# Substitutions in a minibinder against exo-alpha-sialidase

The target is exo-alpha-sialidase, or possibly a single domain of it, and the binder is a 79-residue miniprotein.

Target sequence: MAPALDGEFGFAASGTCISTAAGRWYLASGGVDPGRVLRSPDGYHWDASGSEIGGGASVGVFSVRFRDAFRGIATGGDFNVANGSAYTSAWSQDGGETWTASEVFPGGYRSGASWAPGLCGVAVAVGPSGSDFTLDGGRTWKTFDTGSFDSVECLSGRVCWASGSRGRVGKLTLR

Starting binder: MKFELEEMIDNLYDEDGNLNYDELKKMSDEDLEEMLKAMNPPRRAERDGDTIYIYRPILVEENGKLKLKYKLIAKARLR

Backbone model:
Amino acid sequence: MAPALDGEFGFAASGTCISTAAGRWYLASGGVDPGRVLRSPDGYHWDASGSEIGGGASVGVFSVRFRDAFRGIATGGDFNVANGSAYTSAWSQDGGETWTASEVFPGGYRSGASWAPGLCGVAVAVGPSGSDFTLDGGRTWKTFDTGSFDSVECLSGRVCWASGSRGRVGKLTLR
Amino acid sequence: MKFELEEMIDNLYDEDGNLNYDELKKMSDEDLEEMLKAMNPPRRAERDGDTIYIYRPILVEENGKLKLKYKLIAKARLR
Repeated sequence: MAPALDGEFGFAASGTCISTAAGRWYLASGGVDPGRVLRSPDGYHWDASGSEIGGGASVGVFSVRFRDAFRGIATGGDFNVANGSAYTSAWSQDGGETWTASEVFPGGYRSGASWAPGLCGVAVAVGPSGSDFTLDGGRTWKTFDTGSFDSVECLSGRVCWASGSRGRVGKLTLR
Repeated sequence: MKFELEEMIDNLYDEDGNLNYDELKKMSDEDLEEMLKAMNPPRRAERDGDTIYIYRPILVEENGKLKLKYKLIAKARLR
């Protein structure tokens, strides 16, 4: 299996993700404490904020997703502790200037996350030990699956695609 | 709300890293198109000194085979 194709990270072995929204770039970081979210208006000049997600050799922010200029979620954790739930997610309402830890964390380390377009406050997070959803913009998460995935993208408000190691692919439909 | 998960593909890639067309042919055209669109966004970051390079995957045809390559889309400096 060629796991380097989908969901592959190469950021000084810390494994970070990039995304864009509302004219900004966002970059998730780890490898040092604290895990940070970097943002840029142009992809060349970056500032950083603390994410409320830990940082370390195997700990950091793995996904940062904004639905508009203000509202975003960050997920991550310790990839060596797949079921370690504490401080695996945070949310922002100011475009990533500040972050607040979730009140109820996902069920473990979550490497990928995606907003459900057109559904206010709804997002999905996936990881090696399971998948969670939020209905309140990342403030609380609920586990709905225990299968292993690495990344997820919701292209419509009710359909998401998740992928994992070995090229495993799942379709998530929200009813 | 109710979330339903359907396992679509066990092995998207064969042993050589090529797409497993036997699995893909079983999908409806709509699902296949949507899945491929969703799976193109994953990015990879690599570091060389103070510079981080951000790539996205693309599919290219090379010698009659589809291959996954990474296209540079951004640079970032840590200091």

The site centres on a target strand running through Val169, Lys171, Thr173 and Arg175, which pairs with the binder's first strand. Binder Phe3 and Leu5 cover a hydrophobic surface that includes target Phe133, Phe144, Phe149 and Leu172, while the binder's second helix lies over target Leu155 and Trp161. All structures and binding effects described here are computed, not measured. Each round modifies the current lead, initially the starting binder, and is compared with it.

1. Binder Ile9 is changed to Ala and Ala76 to Leu. Ile9, in the first strand, touches target Val169 and shares a backbone hydrogen bond with it; Ala76, in the fourth, has no lasting partner. The pair is predicted to impair binding and is dropped. The variant has no reliably placed complex, leaving the cause unclear.

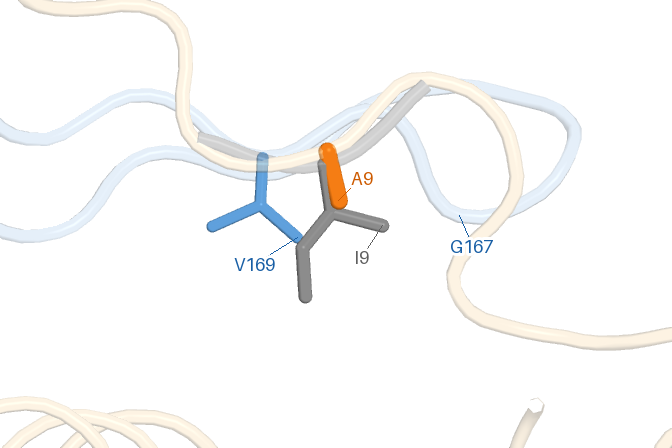
Binder Ile9 to Ala beside target Gly167 and Val169, with the old side chain gray, the new one orange and the target's residues blue. Each close-up shows one of several predicted models, with close polar atoms joined by dashes; the text follows the consensus of the predictions, so the two can differ.

2. Binder Ile9, which rests on target Val169, is changed to Ala, and Pro41, which grazes target Glu153 from the second helix, to Lys. The result is a predicted gain, and both are kept. The binder shifts: Ala9 retains the Val169 contacts, Lys41 lies against target Glu153 and Leu155, and binder Phe3 reaches further hydrophobic residues. A positive side chain may suit the acidic neighbour, although its effect is not isolated.

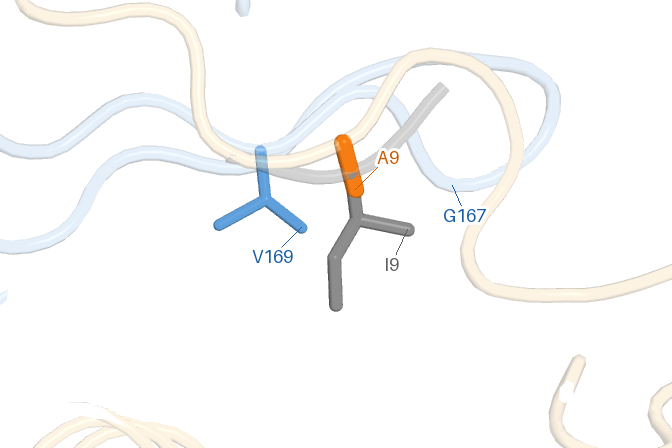
Binder Ile9 to Ala, with target Gly167 and Val169.

3. Binder Met1, touching target Leu174, is changed to Phe, and Leu5, touching target Phe149, Gly170 and Leu172, to Ile. Predicted binding is essentially unchanged, so the current lead stands. Phe1 adds target Leu135, and Ile5 trades Gly170 for target Phe144 and Asp145. This surface seems to tolerate different hydrophobic shapes.

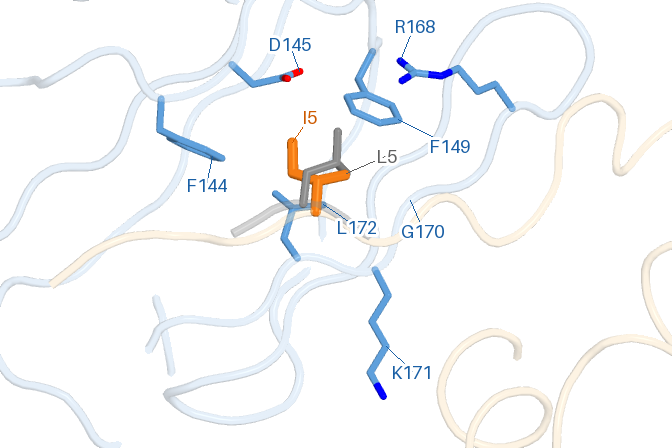
Binder Leu5 to Ile among target Phe144, Asp145, Phe149 and Leu172.

4. The binder substitutions are Glu6 to Leu and Lys41 to Thr. Glu6 pairs with the backbone of target Lys171, and Lys41 contacts target Glu153 and Leu155. The modelled interaction gets weaker, and neither is retained. No dependable binding arrangement emerges. Each substitution removes a charge near an opposite one on the target, so either could be responsible.

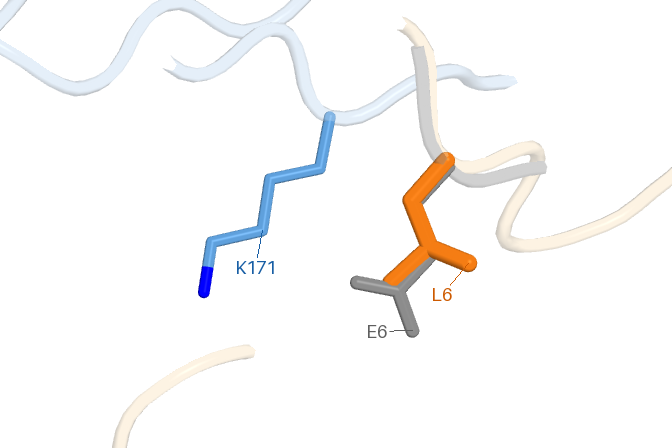
Binder Glu6 to Leu next to target Lys171.

5. In the binder's first strand, Lys2 is changed to Ser and Glu7 to Val. Lys2 bonds to the backbone of target Arg175, and Glu7 forms a salt bridge with target Arg168. Together they are predicted to boost binding and enter the current lead. Ser2 keeps the backbone bond and adds target Phe133, Val7 makes little contact, and binder Leu12 and Tyr13 gain backbone bonds to target Arg166. Less positive charge near Arg175, or valine's preference for strands, may outweigh the lost bridge.

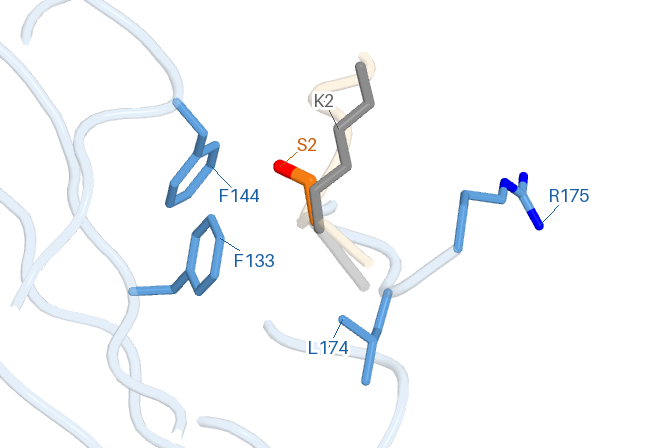
Binder Lys2 to Ser near target Phe133, Phe144, Leu174 and Arg175.

6. This round changes binder Met35 to Val and Arg79 to His. Met35 reaches from the second helix to target Trp161 and Val169, while the terminal Arg79 touches the target's Met1. A predicted loss follows, and the pair is discarded. Val35 reaches only Trp161, His79 hardly meets the target, and binder contacts with target Ile18, Trp25 and Gly43 disappear. Valine may be too short here, and it is also less suited to helices.

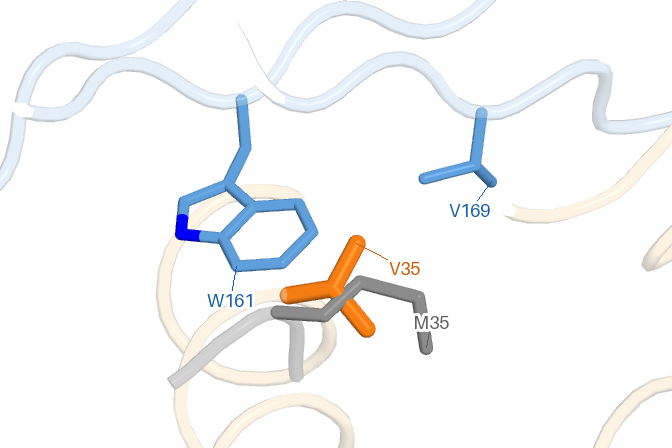
Binder Met35 to Val beside target Trp161 and Val169.

7. Binder Ala76, now against target Gly43 and Trp46, is changed to Ser, and Leu78, a loop residue also on Trp46, to Tyr. The modelled interaction stays about level, and the current lead remains. Ser76 hydrogen-bonds to Gly43 and Trp46, while Tyr78 bonds to the backbone of target Pro3 and touches target Ala4, Leu38 and Trp46. The new bonds may only repay the cost of taking polar groups out of water.

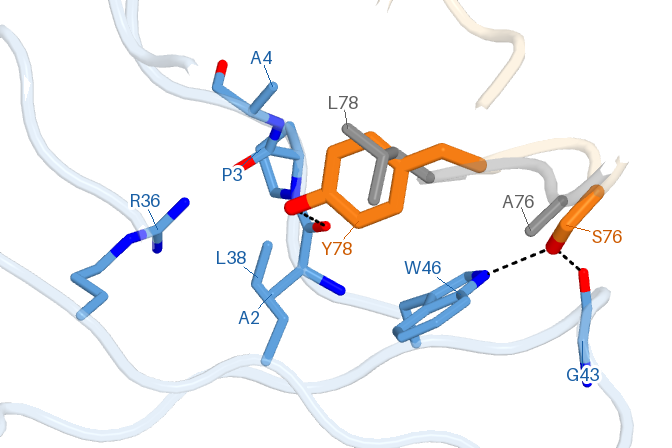
Binder Leu78 to Tyr and Ala76 to Ser, with target Pro3, Ala4, Leu38, Gly43 and Trp46.

8. The binder substitutions are Leu5 to Ile, Arg43 to Leu, Arg44 to Lys and Tyr70 to Asn. Leu5 contacts target Asp145, Phe149, Gly170 and Leu172, and the loop residue Arg43 bonds to the backbone of target Gly15. Arg44 brushes target Ala12, and Tyr70 has no stable contact. The set is predicted to improve binding and is adopted. Ile5 exchanges Gly170 for target Phe144, Leu43 meets target Trp25, Lys44 meets Gly15, and Asn70 remains unengaged. Binder Lys41 also gains a salt bridge to target Glu153. Both packing and charge pairing may contribute, but no single substitution can be credited.

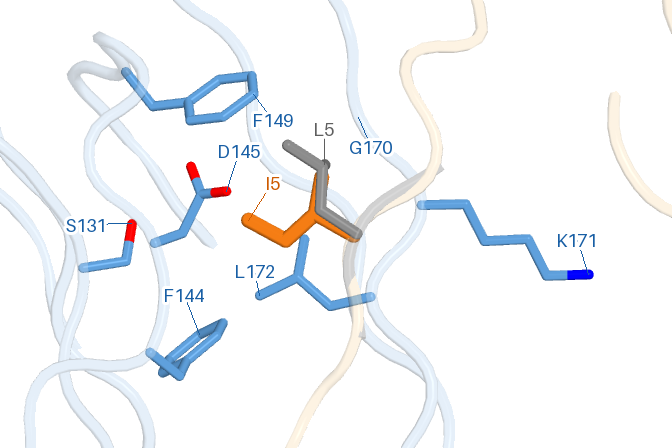
Binder Leu5 to Ile, with target Phe144, Asp145, Phe149, Gly170 and Leu172.

9. Binder Ala9 is changed to Arg and Leu12, in the following loop, to Phe. Both original residues touch target Val169, and Leu12 also contacts target Gly167. The pair is predicted to diminish binding sharply and is rejected. The binder cannot be positioned with confidence, perhaps because the larger side chains crowd this end of the paired strands.

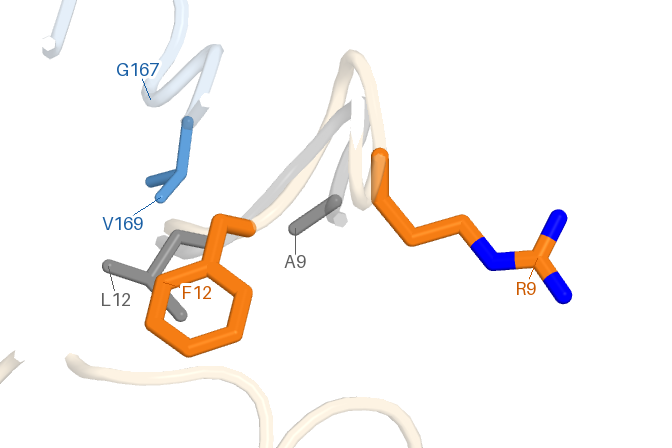
Binder Leu12 to Phe and Ala9 to Arg near target Gly167 and Val169.

10. In the binder's fourth strand, Lys71 is changed to Val and Ala76 to Leu. Lys71 has no persistent partner, whereas Ala76 touches target Gly43 and Trp46. The modelled interaction gets stronger, and both are carried forward. Leu76 additionally reaches target Trp25, and binder Arg77 gains target Tyr44, though binder Pro42 and Leu43 lose some packing. Val71 makes no steady contact, so leucine filling space by the tryptophans is a plausible, unproven cause. Leu76 accompanied a predicted loss in round 1, when position 76 started without a partner, suggesting that context matters.

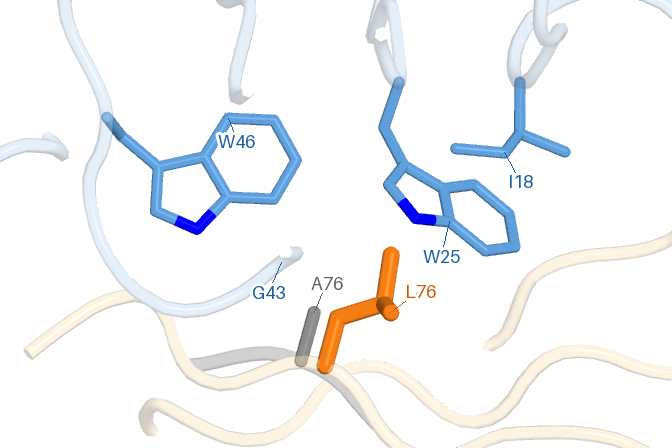
Binder Ala76 to Leu among target Ile18, Trp25, Gly43 and Trp46.

11. This round changes binder Phe3 to Asn, Leu12 to Ile, Asp31 to Tyr and Leu43 to His. Phe3 sits in a pocket including target Val122, Val124, Phe133, Phe144 and Leu172, and Leu12 touches target Gly167 and Val169. Asp31 contacts target Trp161 and forms a salt bridge with target Lys171, while Leu43 only skims the surface. The predicted loss is large, and none is kept. No credible complex is obtained. Placing polar asparagine in the hydrophobic pocket is a likely cause, though removing the bridge could also matter.

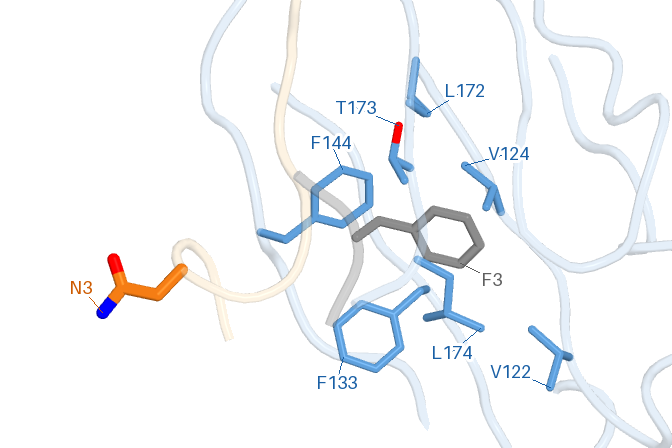
Binder Phe3 to Asn, overlaid on the earlier design's pose, with target Val122, Val124, Phe133, Phe144 and Leu172.

12. The binder substitutions are Glu6 to Ala, Asp10 to His, Lys41 to Arg and Lys44 to Ile. Glu6 pairs with target Lys171 through the backbone, Lys41 bridges to target Glu153, and Asp10 and Lys44 make only glancing contacts. The set is predicted to impair binding severely and is dropped. Arg41 keeps the bridge and Ile44 stays marginal, but backbone partners change: binder Glu4 now pairs with target Arg175, Ala6 with target Thr173, and His10 with target Val169. The first strand appears to slip by two residues, which probably spoils its fit.

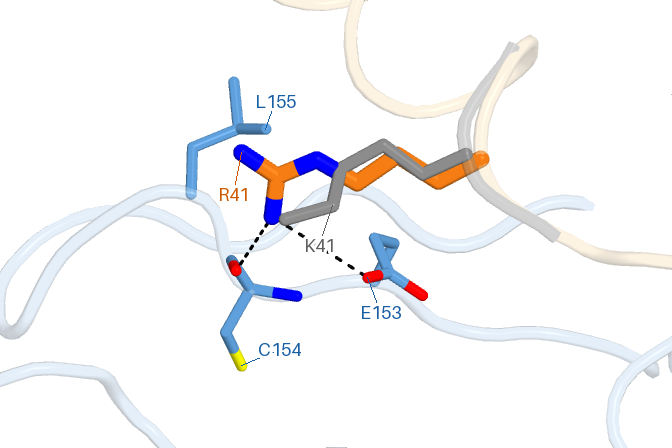
Binder Lys41 to Arg beside target Glu153, Cys154 and Leu155.

13. Binder Glu34, lying on target Leu155 and Trp161, is changed to Arg, and Arg77 to Trp. Arg77 touches target Tyr44 and hydrogen-bonds through its backbone to target Gly43 and Trp46. The pair is predicted to diminish binding, leaving the current lead in place. Trp77 preserves those contacts, whereas Arg34 loses Leu155. That loss, or the charge reversal on the helix, may explain the result.

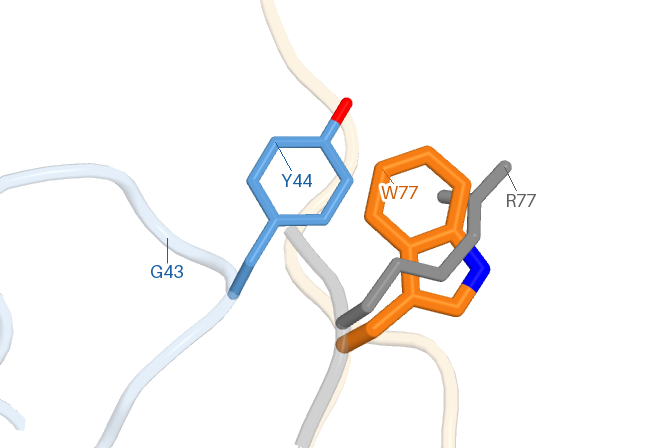
Binder Arg77 to Trp next to target Gly43 and Tyr44.

14. Binder Val7 is changed to Thr, Asp10 to Glu, Leu43 to Asp and Lys75 to Glu. All four originally make faint contacts: the first two around target Arg168, Leu43 near target Ile18 and Trp25, and Lys75 at target Tyr44. The modelled interaction gets much weaker, and the set is discarded. The new residues also touch little or nothing, so contacts do not explain the outcome. Added negative charge is one possibility.

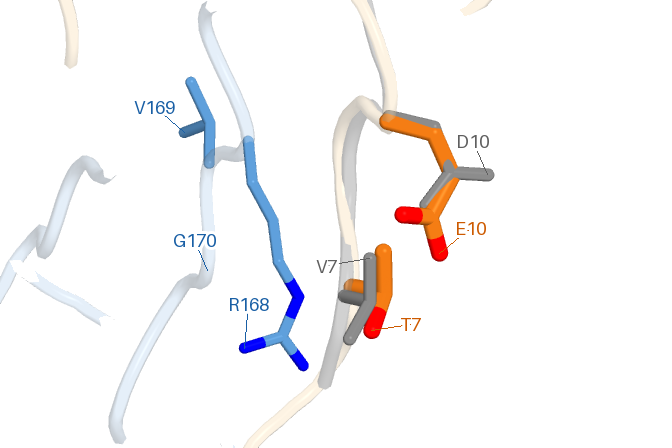
Binder Asp10 to Glu and Val7 to Thr, with target Arg168, Val169 and Gly170.

15. Binder Met1, on target Leu135 and Leu174, is changed to Phe, and Met8 to Ile. Met8 touches target Trp161 and Lys171 and pairs with the backbone of target Val169. The outcome is a predicted loss, and neither is retained. Phe1 keeps the same partners and Ile8 adds packing against target Val169 and Gly170, but binder Ser2 loses target Phe133, and binder Phe3 loses target Cys160 and Leu172. Since Phe1 was tolerated in round 3, branched Ile8 may be unsettling the strand, although the backgrounds differ.

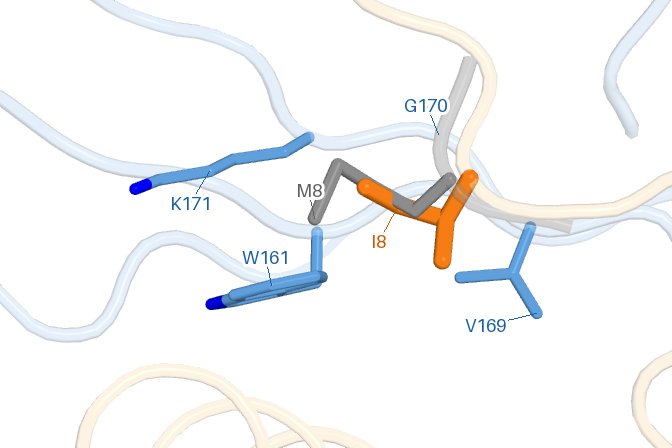
Binder Met8 to Ile among target Trp161, Val169, Gly170 and Lys171.

The best design is the one from round 10, with a confidently modelled interface and a large predicted gain over the start. It carries Lys2 to Ser, Leu5 to Ile, Glu7 to Val, Ile9 to Ala, Pro41 to Lys, Arg43 to Leu, Arg44 to Lys, Tyr70 to Asn, Lys71 to Val and Ala76 to Leu.

Final binder: MSFEIEVMADNLYDEDGNLNYDELKKMSDEDLEEMLKAMNKPLKAERDGDTIYIYRPILVEENGKLKLKNVLIAKLRLR

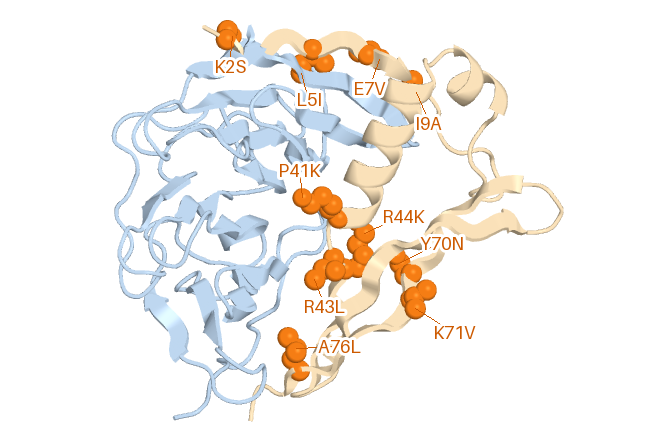
The whole final complex, with the target pale blue, the binder pale orange and side chains that differ from the start as orange spheres.

The predictions favour a binder whose first strand pairs in register with target Val169 to Arg175. On the binder, this strand presents aromatic Phe3 to the hydrophobic pocket, with Ile or Leu at position 5, flexible Met8 and small residues at 2 and 9, followed by Leu12 in the loop. In the second helix, they favour long, hydrophobic Met35 and acidic Glu34 over target Trp161, with Asp31 opposite target Lys171 and Lys41 opposite target Glu153. Hydrophobic binder residues Ile54, Leu76 and Leu78 extend the interface over target Trp25 and Trp46.

The predictions disfavour combinations that make binder position 3 polar, put Arg at 9 with Phe at 12, replace Glu6, reverse the charge at 34, place beta-branched residues at 8 or 35, or add acidic residues at 43 and 75. Because every round combines substitutions, these preferences remain inferences, and additional contacts alone do not ensure a predicted gain.